The target is an antitoxin Xre/MbcA/ParS-like toxin-binding domain-containing protein from Roseobacteraceae, possibly just one domain of it.

Target sequence: MKGNIEDLIGISLRTLQAMSESDPLDAEQSSRVWQFAEILGRVEDLMGGREEAEEWLKTPAMALDHRKPIDLLKTHAGREAVEDHLTRLEYGVYA

The site spans several helices and their connecting loops. The binder is a 64-residue minibinder.

Starting sequence: PKKKKEKKEFKLLIDILFFLLIIYKENPGVSKDDIIKIAKIVIKNFKSKELKKEFIKLLKKKLK

A model of the two together, with the target as the first chain:
Amino acid sequence: MKGNIEDLIGISLRTLQAMSESDPLDAEQSSRVWQFAEILGRVEDLMGGREEAEEWLKTPAMALDHRKPIDLLKTHAGREAVEDHLTRLEYGVYA
Amino acid sequence: PKKKKEKKEFKLLIDILFFLLIIYKENPGVSKDDIIKIAKIVIKNFKSKELKKEFIKLLKKKLK
């Protein structure tokens, strides 16, 4: 639970709760947010909509050892696995 | 060139909205106010003040 947002953004929930709205994210935190936003946009483009993308993220994928993409995005290794999978799907769309 | 840059910024805001809604759904300990605060921090570097206002407004609607 408490590790979910930390894994996605690289900042603790406690730190986020303590931050002022005027406080900037550091470079790593900013990069993680942009990376995840781009991944979600790639999924949306592939799946044809936001509702379809949400469903895909919650559905265990055989190519990901029956793990949910949304759960994988919580770790560095899992994010890389999802990115690799998306790349393969995108190449398949070209074909 | 200006039109292309605005389109990319707009798309990123939409993707960020989607991201924040997923974080809220997946993190029961995070309040609606926390999500709104995170949104304001994340979009701080966007240039269009008007788009940022519309984004926060839309986010608040989606959180209800």

All structures and changes in binding described here are predictions, not measurements. Each design mutates the working design, meaning the best so far, and is compared with it. Residues belong to the binder unless called the target's.

## Design 1

Q: The starting binder has no reliable pose, and so no contacts to consult. What do Pro28→Ile, in a loop, and Asp34→Ser, in helix 2, achieve?

A: Predicted affinity is lower, and both are dropped. The pose remains uncertain, so contacts cannot explain why.

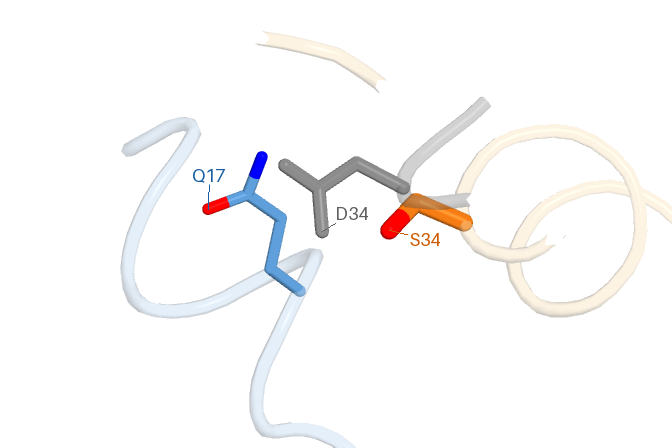
Asp34→Ser beside target Gln17, with the old side chain gray, the new one orange and target residues blue. These views use one predicted model apiece and draw its polar contacts as dashes; only those that persist from model to model count as bonds in the text.

## Design 2

Q: From the same unsettled start, what about Asp15→Asn in helix 1 and Phe46→Lys in a loop?

A: Predicted affinity is higher, and this becomes the working design. A pose emerges: Asn15 rests on target Ala37 and hydrogen-bonds to its backbone, while Lys46 lies against target Trp34. Removing a negative charge near target Glu44 may help, though neither mutation is tested alone.

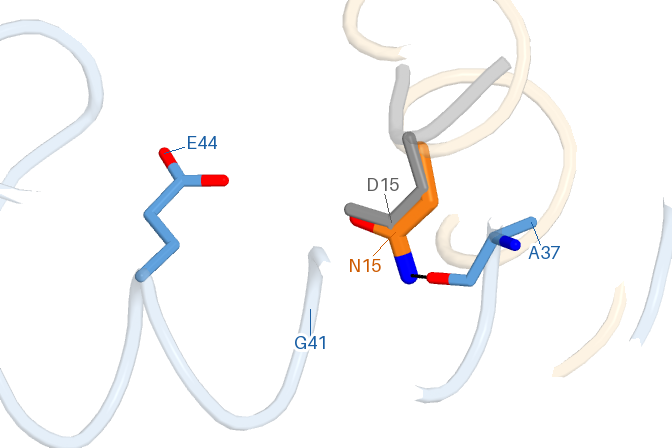
Asp15→Asn with target Ala37, Gly41 and Glu44.

## Design 3

Q: Leu12 in helix 1 touches target Trp34, loop residue Asn27 hydrogen-bonds to the backbone of target Gly3 and Asn4, and Asn45 in helix 2 has no lasting contact. How do Leu12→Met, Asn27→Thr and Asn45→Gln fare?

A: All three are kept, with higher predicted affinity. Met12 additionally reaches target Ala37 and Glu38. Thr27 meets target Asn4 and Ile5, hydrogen-bonding to the latter's backbone. Ile23 gains target Leu8, while Ile16 loses target Val33. Broader packing may explain the joint gain.

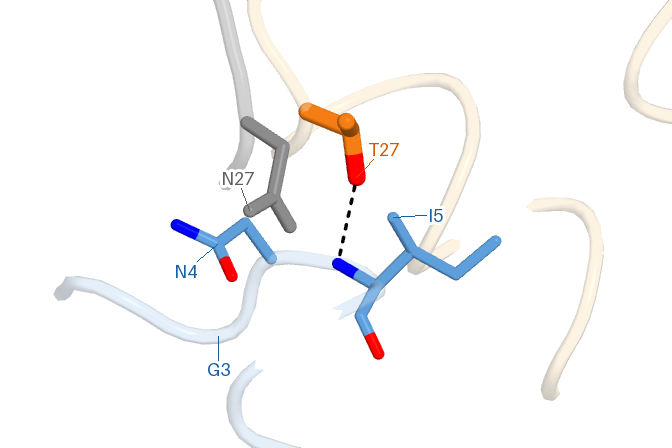
Asn27→Thr with target Gly3, Asn4 and Ile5.

## Design 4

Q: Asn15 sits against target Ala37, and Ile38 in helix 2 against target Leu16. What follows from Asn15→Phe and Ile38→Thr?

A: Predicted affinity is far lower, no dependable pose remains, and the pair is discarded. A ring may crowd the target helix, or threonine may weaken a hydrophobic contact.

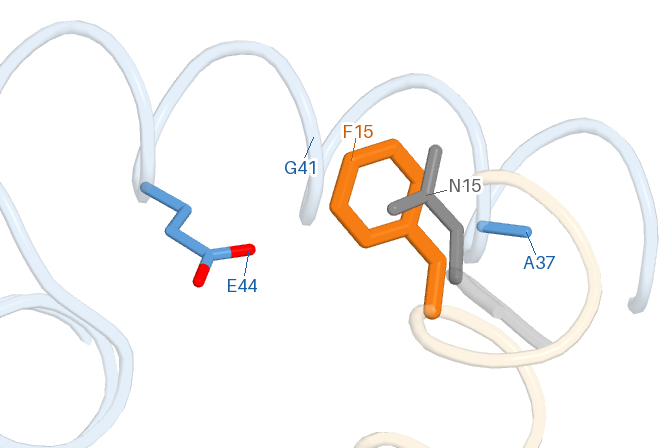
Asn15→Phe with target Ala37, Gly41 and Glu44.

## Design 5

Q: Phe19 in helix 1 contacts target Leu8, Ile9, Val33, Phe36 and Leu40, and Lys46 contacts target Trp34. What happens with Phe19→Asp and Lys46→Asp?

A: The result is much lower predicted affinity and no settled pose, so neither stays. Burying a charge among hydrophobic side chains is the likeliest cost, although Asp46 may contribute.

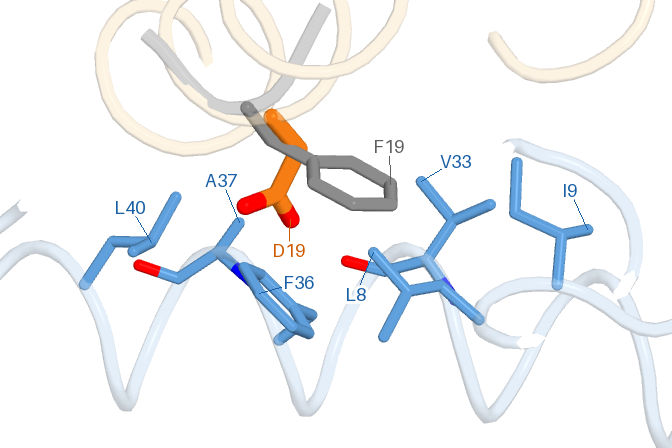
Phe19→Asp, overlaid on the earlier pose, with target Ile9, Val33, Phe36 and Leu40.

## Design 6

Q: Loop residue Val30 touches target Leu13. In helix 2, Val42 touches target Val33, and Lys44 grazes target Glu21 and Ser22. Where do Val30→Ala, Val42→Ile and Lys44→Gln lead?

A: Predicted affinity is about the same, and the working design stands. Ala30 and Ile42 keep the same partners. Gln44 meets target Ser22 and hydrogen-bonds to the backbone of target Asp23, and Ile41 gains target Met19. These extra contacts bring no evident benefit.

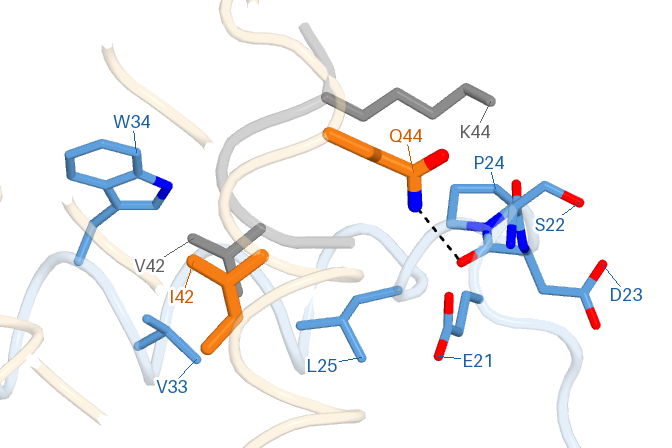
Lys44→Gln and Val42→Ile with target Ser22, Asp23 and Val33.

## Design 7

Q: Ile38 rests on target Leu16, and Val42 on target Val33. What of Ile38→Leu with Val42→Ile?

A: Predicted affinity hardly moves, and neither is kept. Leu38 adds target Leu25 and Ile41 adds target Met19, but Met12 and Phe19 shed contacts. Gains on one helix may offset losses on the other.

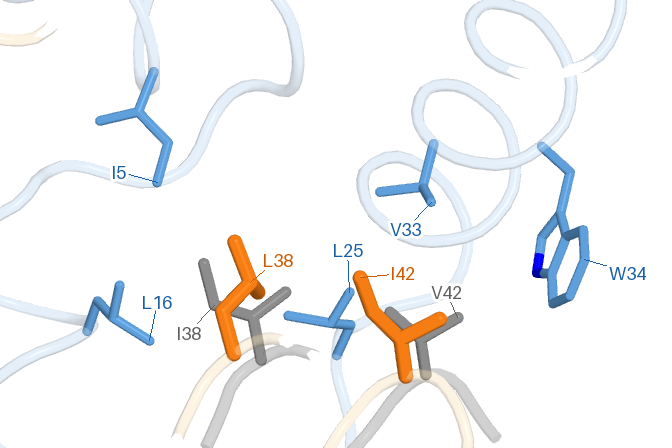
Ile38→Leu and Val42→Ile with target Leu16, Leu25 and Val33.

## Design 8

Q: Glu9 in helix 1 has no regular target partner, while Ile38 has target Leu16. How does Glu9→Gln do alongside Ile38→Leu?

A: With predicted affinity essentially level, the working design remains. Leu38 spreads to target Ile9 and Leu25, while Phe19 loses target Leu8 and Lys46 loses target Trp34. Either hydrophobic isomer seems acceptable at position 38.

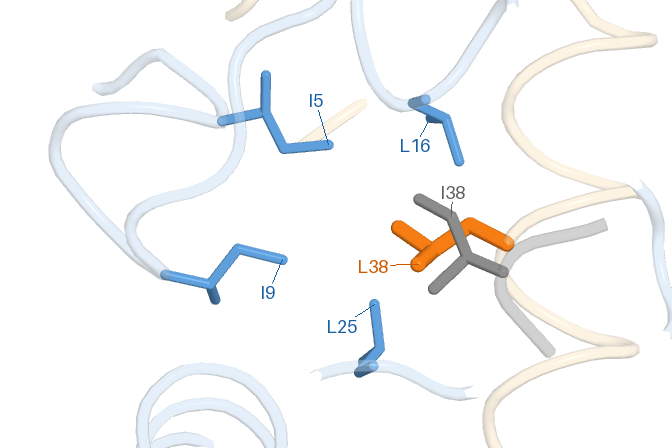
Ile38→Leu with target Ile9, Leu16 and Leu25.

## Design 9

Q: Along helix 2, Asp34 touches target Leu13 and hydrogen-bonds to target Gln17. Lys37 hydrogen-bonds to the backbone of target Leu16, Gln17 and Met19, and Ile41 lies on target Glu21, Pro24 and Leu25. What do Asp34→Thr, Lys37→Tyr and Ile41→Ala do?

A: They leave predicted affinity far lower and the pose unresolved, so all are dropped. Tyrosine probably cannot replace lysine's bonds to the end of the target helix, and alanine offers less packing surface, but the effects cannot be separated.

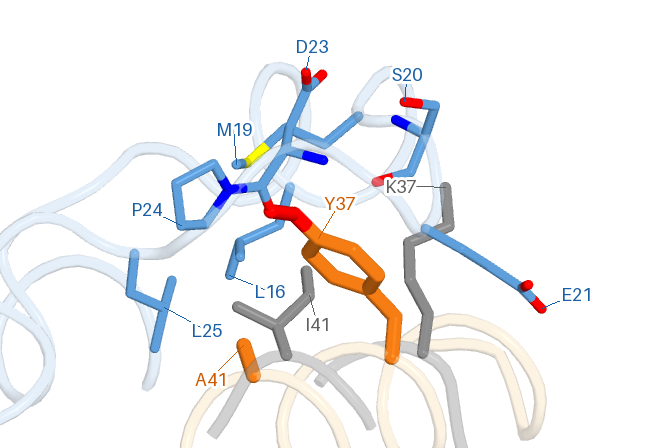
Lys37→Tyr and Ile41→Ala with target Leu16, Met19, Pro24 and Leu25.

## Design 10

Q: Ile14 in helix 1 brushes target Arg50, while Val30, Val42 and Lys46 touch target Leu13, Val33 and Trp34, respectively. What comes of Ile14→Lys, Val30→Ala, Val42→Ile and Lys46→Phe?

A: Predicted affinity is higher, and all four carry forward with their partners unchanged. Gln45 gains target Trp34 and Lys44 bonds to the backbone of target Glu21, while Met12 and Phe19 lose some packing. Ala30 and Ile42 appear in earlier neutral designs, which points tentatively to Lys14, near target Glu44, or to aromatic packing by Phe46.

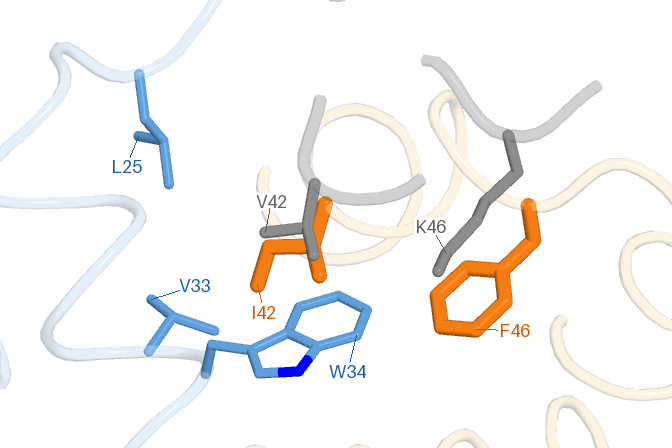
Val42→Ile and Lys46→Phe with target Leu25, Val33 and Trp34.

## Design 11

Q: Met12 touches target Trp34, Ile23 in helix 1 touches target Ile5 and Leu8, and Lys44 bonds to target Glu21. How about Met12→Ile, Ile23→Phe and Lys44→Met?

A: This set is rejected for lower predicted affinity. Ile12 keeps target Trp34, Phe23 meets target Ile5, Glu6, Ile9 and Leu16, and Met44 meets target Ser22 and Pro24. However, positions 27 and 44 lose their hydrogen bonds to the target backbone, which may outweigh the added packing.

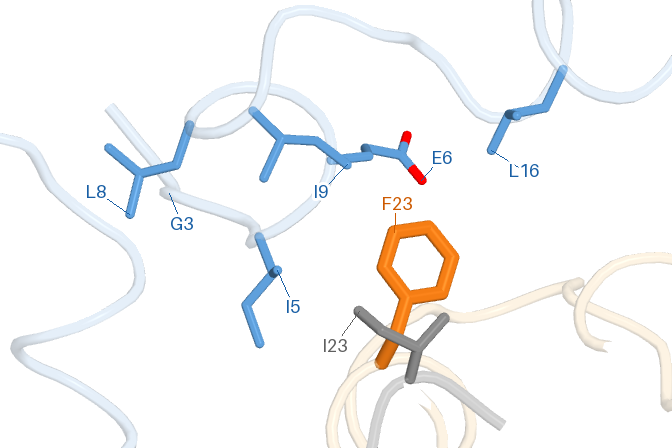
Ile23→Phe with target Ile5, Glu6, Ile9 and Leu16.

## Design 12

Q: Thr27 touches target Asn4 and bonds to the backbone of target Ile5, while its loop neighbour Gly29 skims target Leu13 and Gln17. What is the effect of Thr27→Phe and Gly29→Ile?

A: Predicted affinity ends up lower, so neither stays. Phe27 contacts target Gly3, Asn4, Leu8 and Lys74, Ile29 contacts target Leu13, and Glu26 gains a salt bridge to target Lys74. Losing threonine's hydrogen bond, plus Ile22's contact with target Leu40, may cost more.

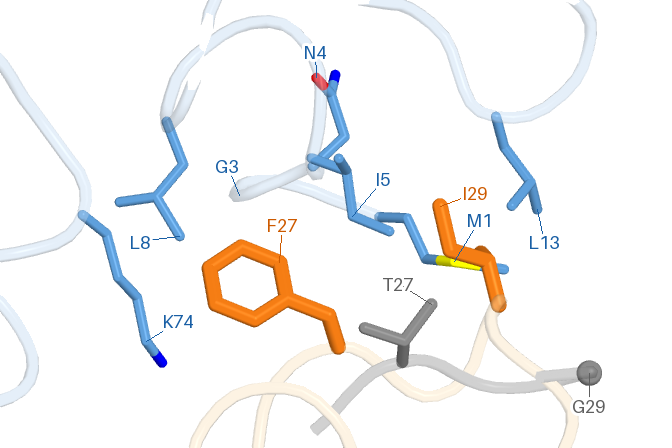
Thr27→Phe and Gly29→Ile with target Asn4, Ile5, Leu13 and Lys74.

## Design 13

Q: Phe19 now touches target Ile9, Val33 and Phe36, and Ala39 in helix 2 makes no consistent contact. What do Phe19→Leu and Ala39→Gly bring?

A: Higher predicted affinity makes this the working design. Leu19 nestles among target Val33, Phe36, Ala37 and Leu40. Ile23 trades target Leu8 for Ile9, and Glu26 reaches target Ile70 and forms a salt bridge with target Lys74. The smaller hydrophobic side chain may seat helix 1 better, though Gly39 could contribute.

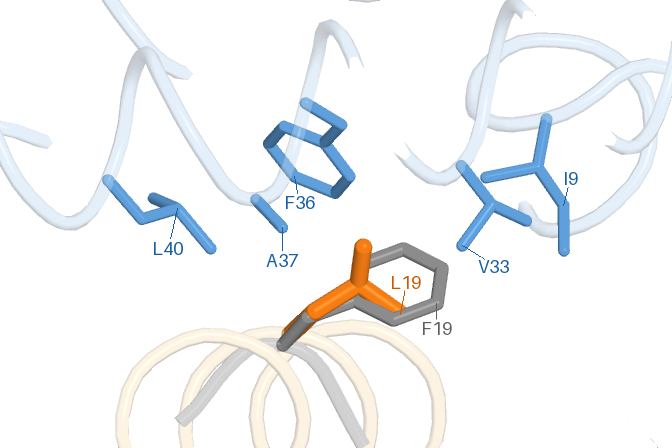
Phe19→Leu with target Val33, Phe36, Ala37 and Leu40.

## Design 14

Q: Leu19 occupies that patch, and Ile22, a turn along helix 1, touches target Leu40. How do Leu19→Phe and Ile22→Val compare?

A: Predicted affinity is lower, and both are set aside. Phe19 swaps target Ala37 for Ile9, and Val22 scarcely reaches the target. Extra bulk at one position and too little at the other may both matter.

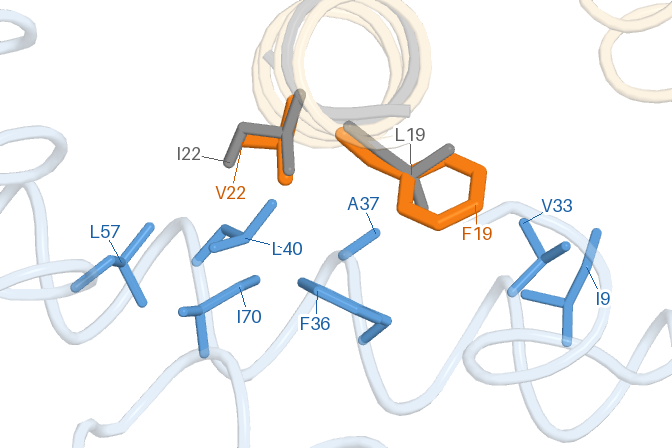
Leu19→Phe and Ile22→Val with target Ile9, Phe36, Ala37 and Leu40.

## Design 15

Q: Ile23 lies against target Ile5 and Ile9, and Phe46 against target Trp34. What results from Ile23→Leu and Phe46→Val?

A: The pair gives lower predicted affinity and is dropped. Leu23 adds target Leu8, but Val46 holds no contact and Ile22 loses target Leu40. Valine is probably too short to reach the tryptophan, unlike lysine or phenylalanine.

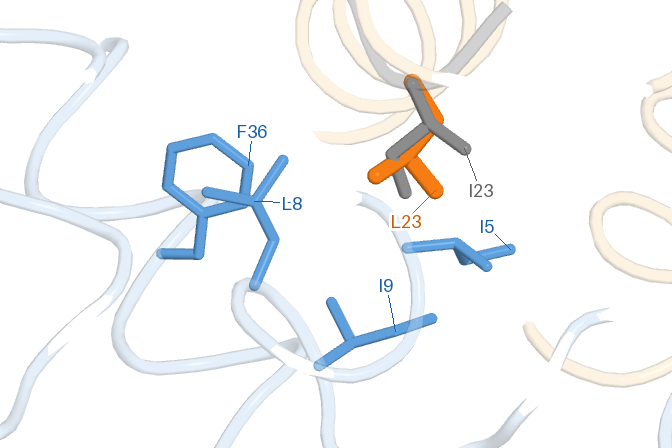
Ile23→Leu with target Ile5, Leu8 and Ile9.

## Design 16

Q: Lys25 in helix 1 forms a salt bridge with target Glu54. Ile36 in helix 2 and Ile56 in helix 3 lack stable target contacts. What about Lys25→Glu, Ile36→Val and Ile56→Leu?

A: Predicted affinity is roughly unchanged, and none is adopted. Glu25 pairs with target Lys58, so one salt bridge apparently substitutes for another.

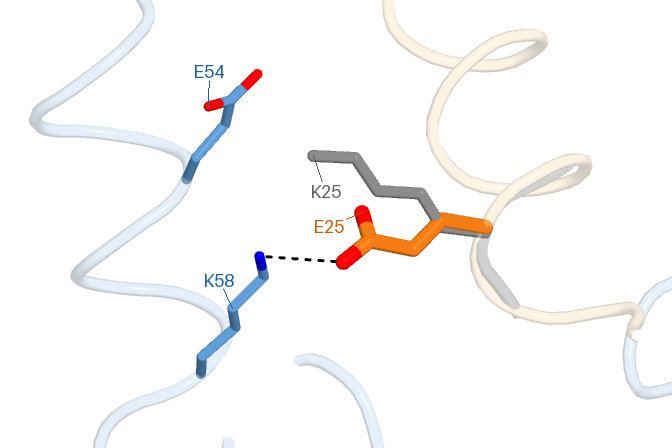
Lys25→Glu with target Glu54 and Lys58.

## Design 17

Q: Leu19 sits in its hydrophobic patch, and Tyr24, also in helix 1, has no regular partner. Glu26 contacts target Leu8, Ile70 and Lys74, and Thr27 contacts target Ile5. What happens with Leu19→Phe, Tyr24→Lys, Glu26→Met and Thr27→Ser?

A: Predicted affinity is lower, leaving the working design in place. Met26 keeps the packing but loses the salt bridge, while Ser27 keeps the hydrogen bond but loses the packing. Phe19 again exchanges target Ala37 for Ile9, and Lys24 finds no partner. Any of these losses could contribute.

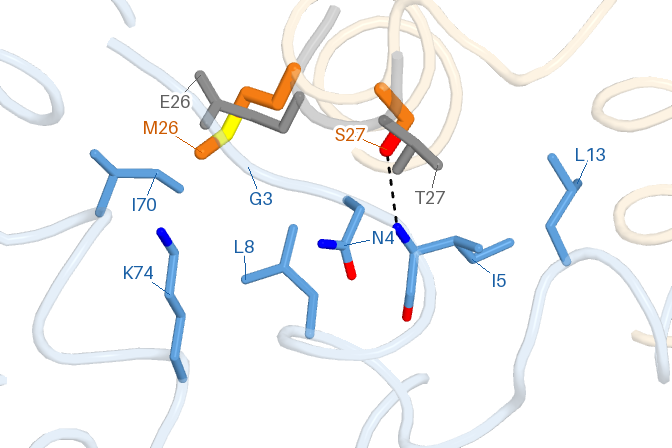
Glu26→Met and Thr27→Ser with target Ile5, Leu8, Ile70 and Lys74.

## What the predictions favor

Design 13 is the overall best, with far higher predicted affinity than the start and a confidently modelled interface.

Final sequence: PKKKKEKKEFKMLKNILFLLLIIYKETPGASKDDIIKIGKIIIKQFKSKELKKEFIKLLKKKLK

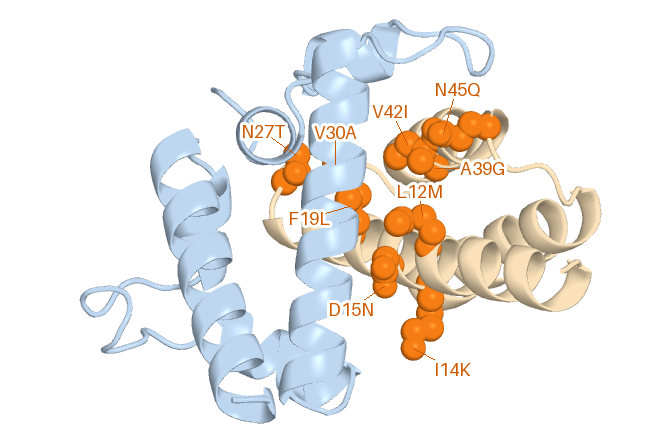
The final complex, with the target pale blue, the binder pale orange and side chains that differ from the start as orange spheres.

Because mutations come in groups, individual preferences are inferences. On helix 1, the predictions favor medium-sized hydrophobic side chains: Leu19 and Ile22 against the target helix running from Val33 to Leu40, and Ile23 against target Ile5 and Ile9. Compact, neutral Asn15 and loop residue Thr27 supply hydrogen bonds to the target backbone.

On helix 2, they favor Asp34 and Lys37 for hydrogen bonds around target Gln17, with hydrophobic residues at 38, 41 and 42. Position 46 is best served by a side chain large enough to reach target Trp34. Around this core, Lys11, Lys14, Glu26 and Lys40 pair with target Asp45, Glu44, Lys74 and Glu21, respectively, while position 25 accepts either charge.

The predictions disfavor designs with a negative charge at 19, aromatic rings at 15, 23, 27 or 37, or shortened side chains at 22, 41 or 46.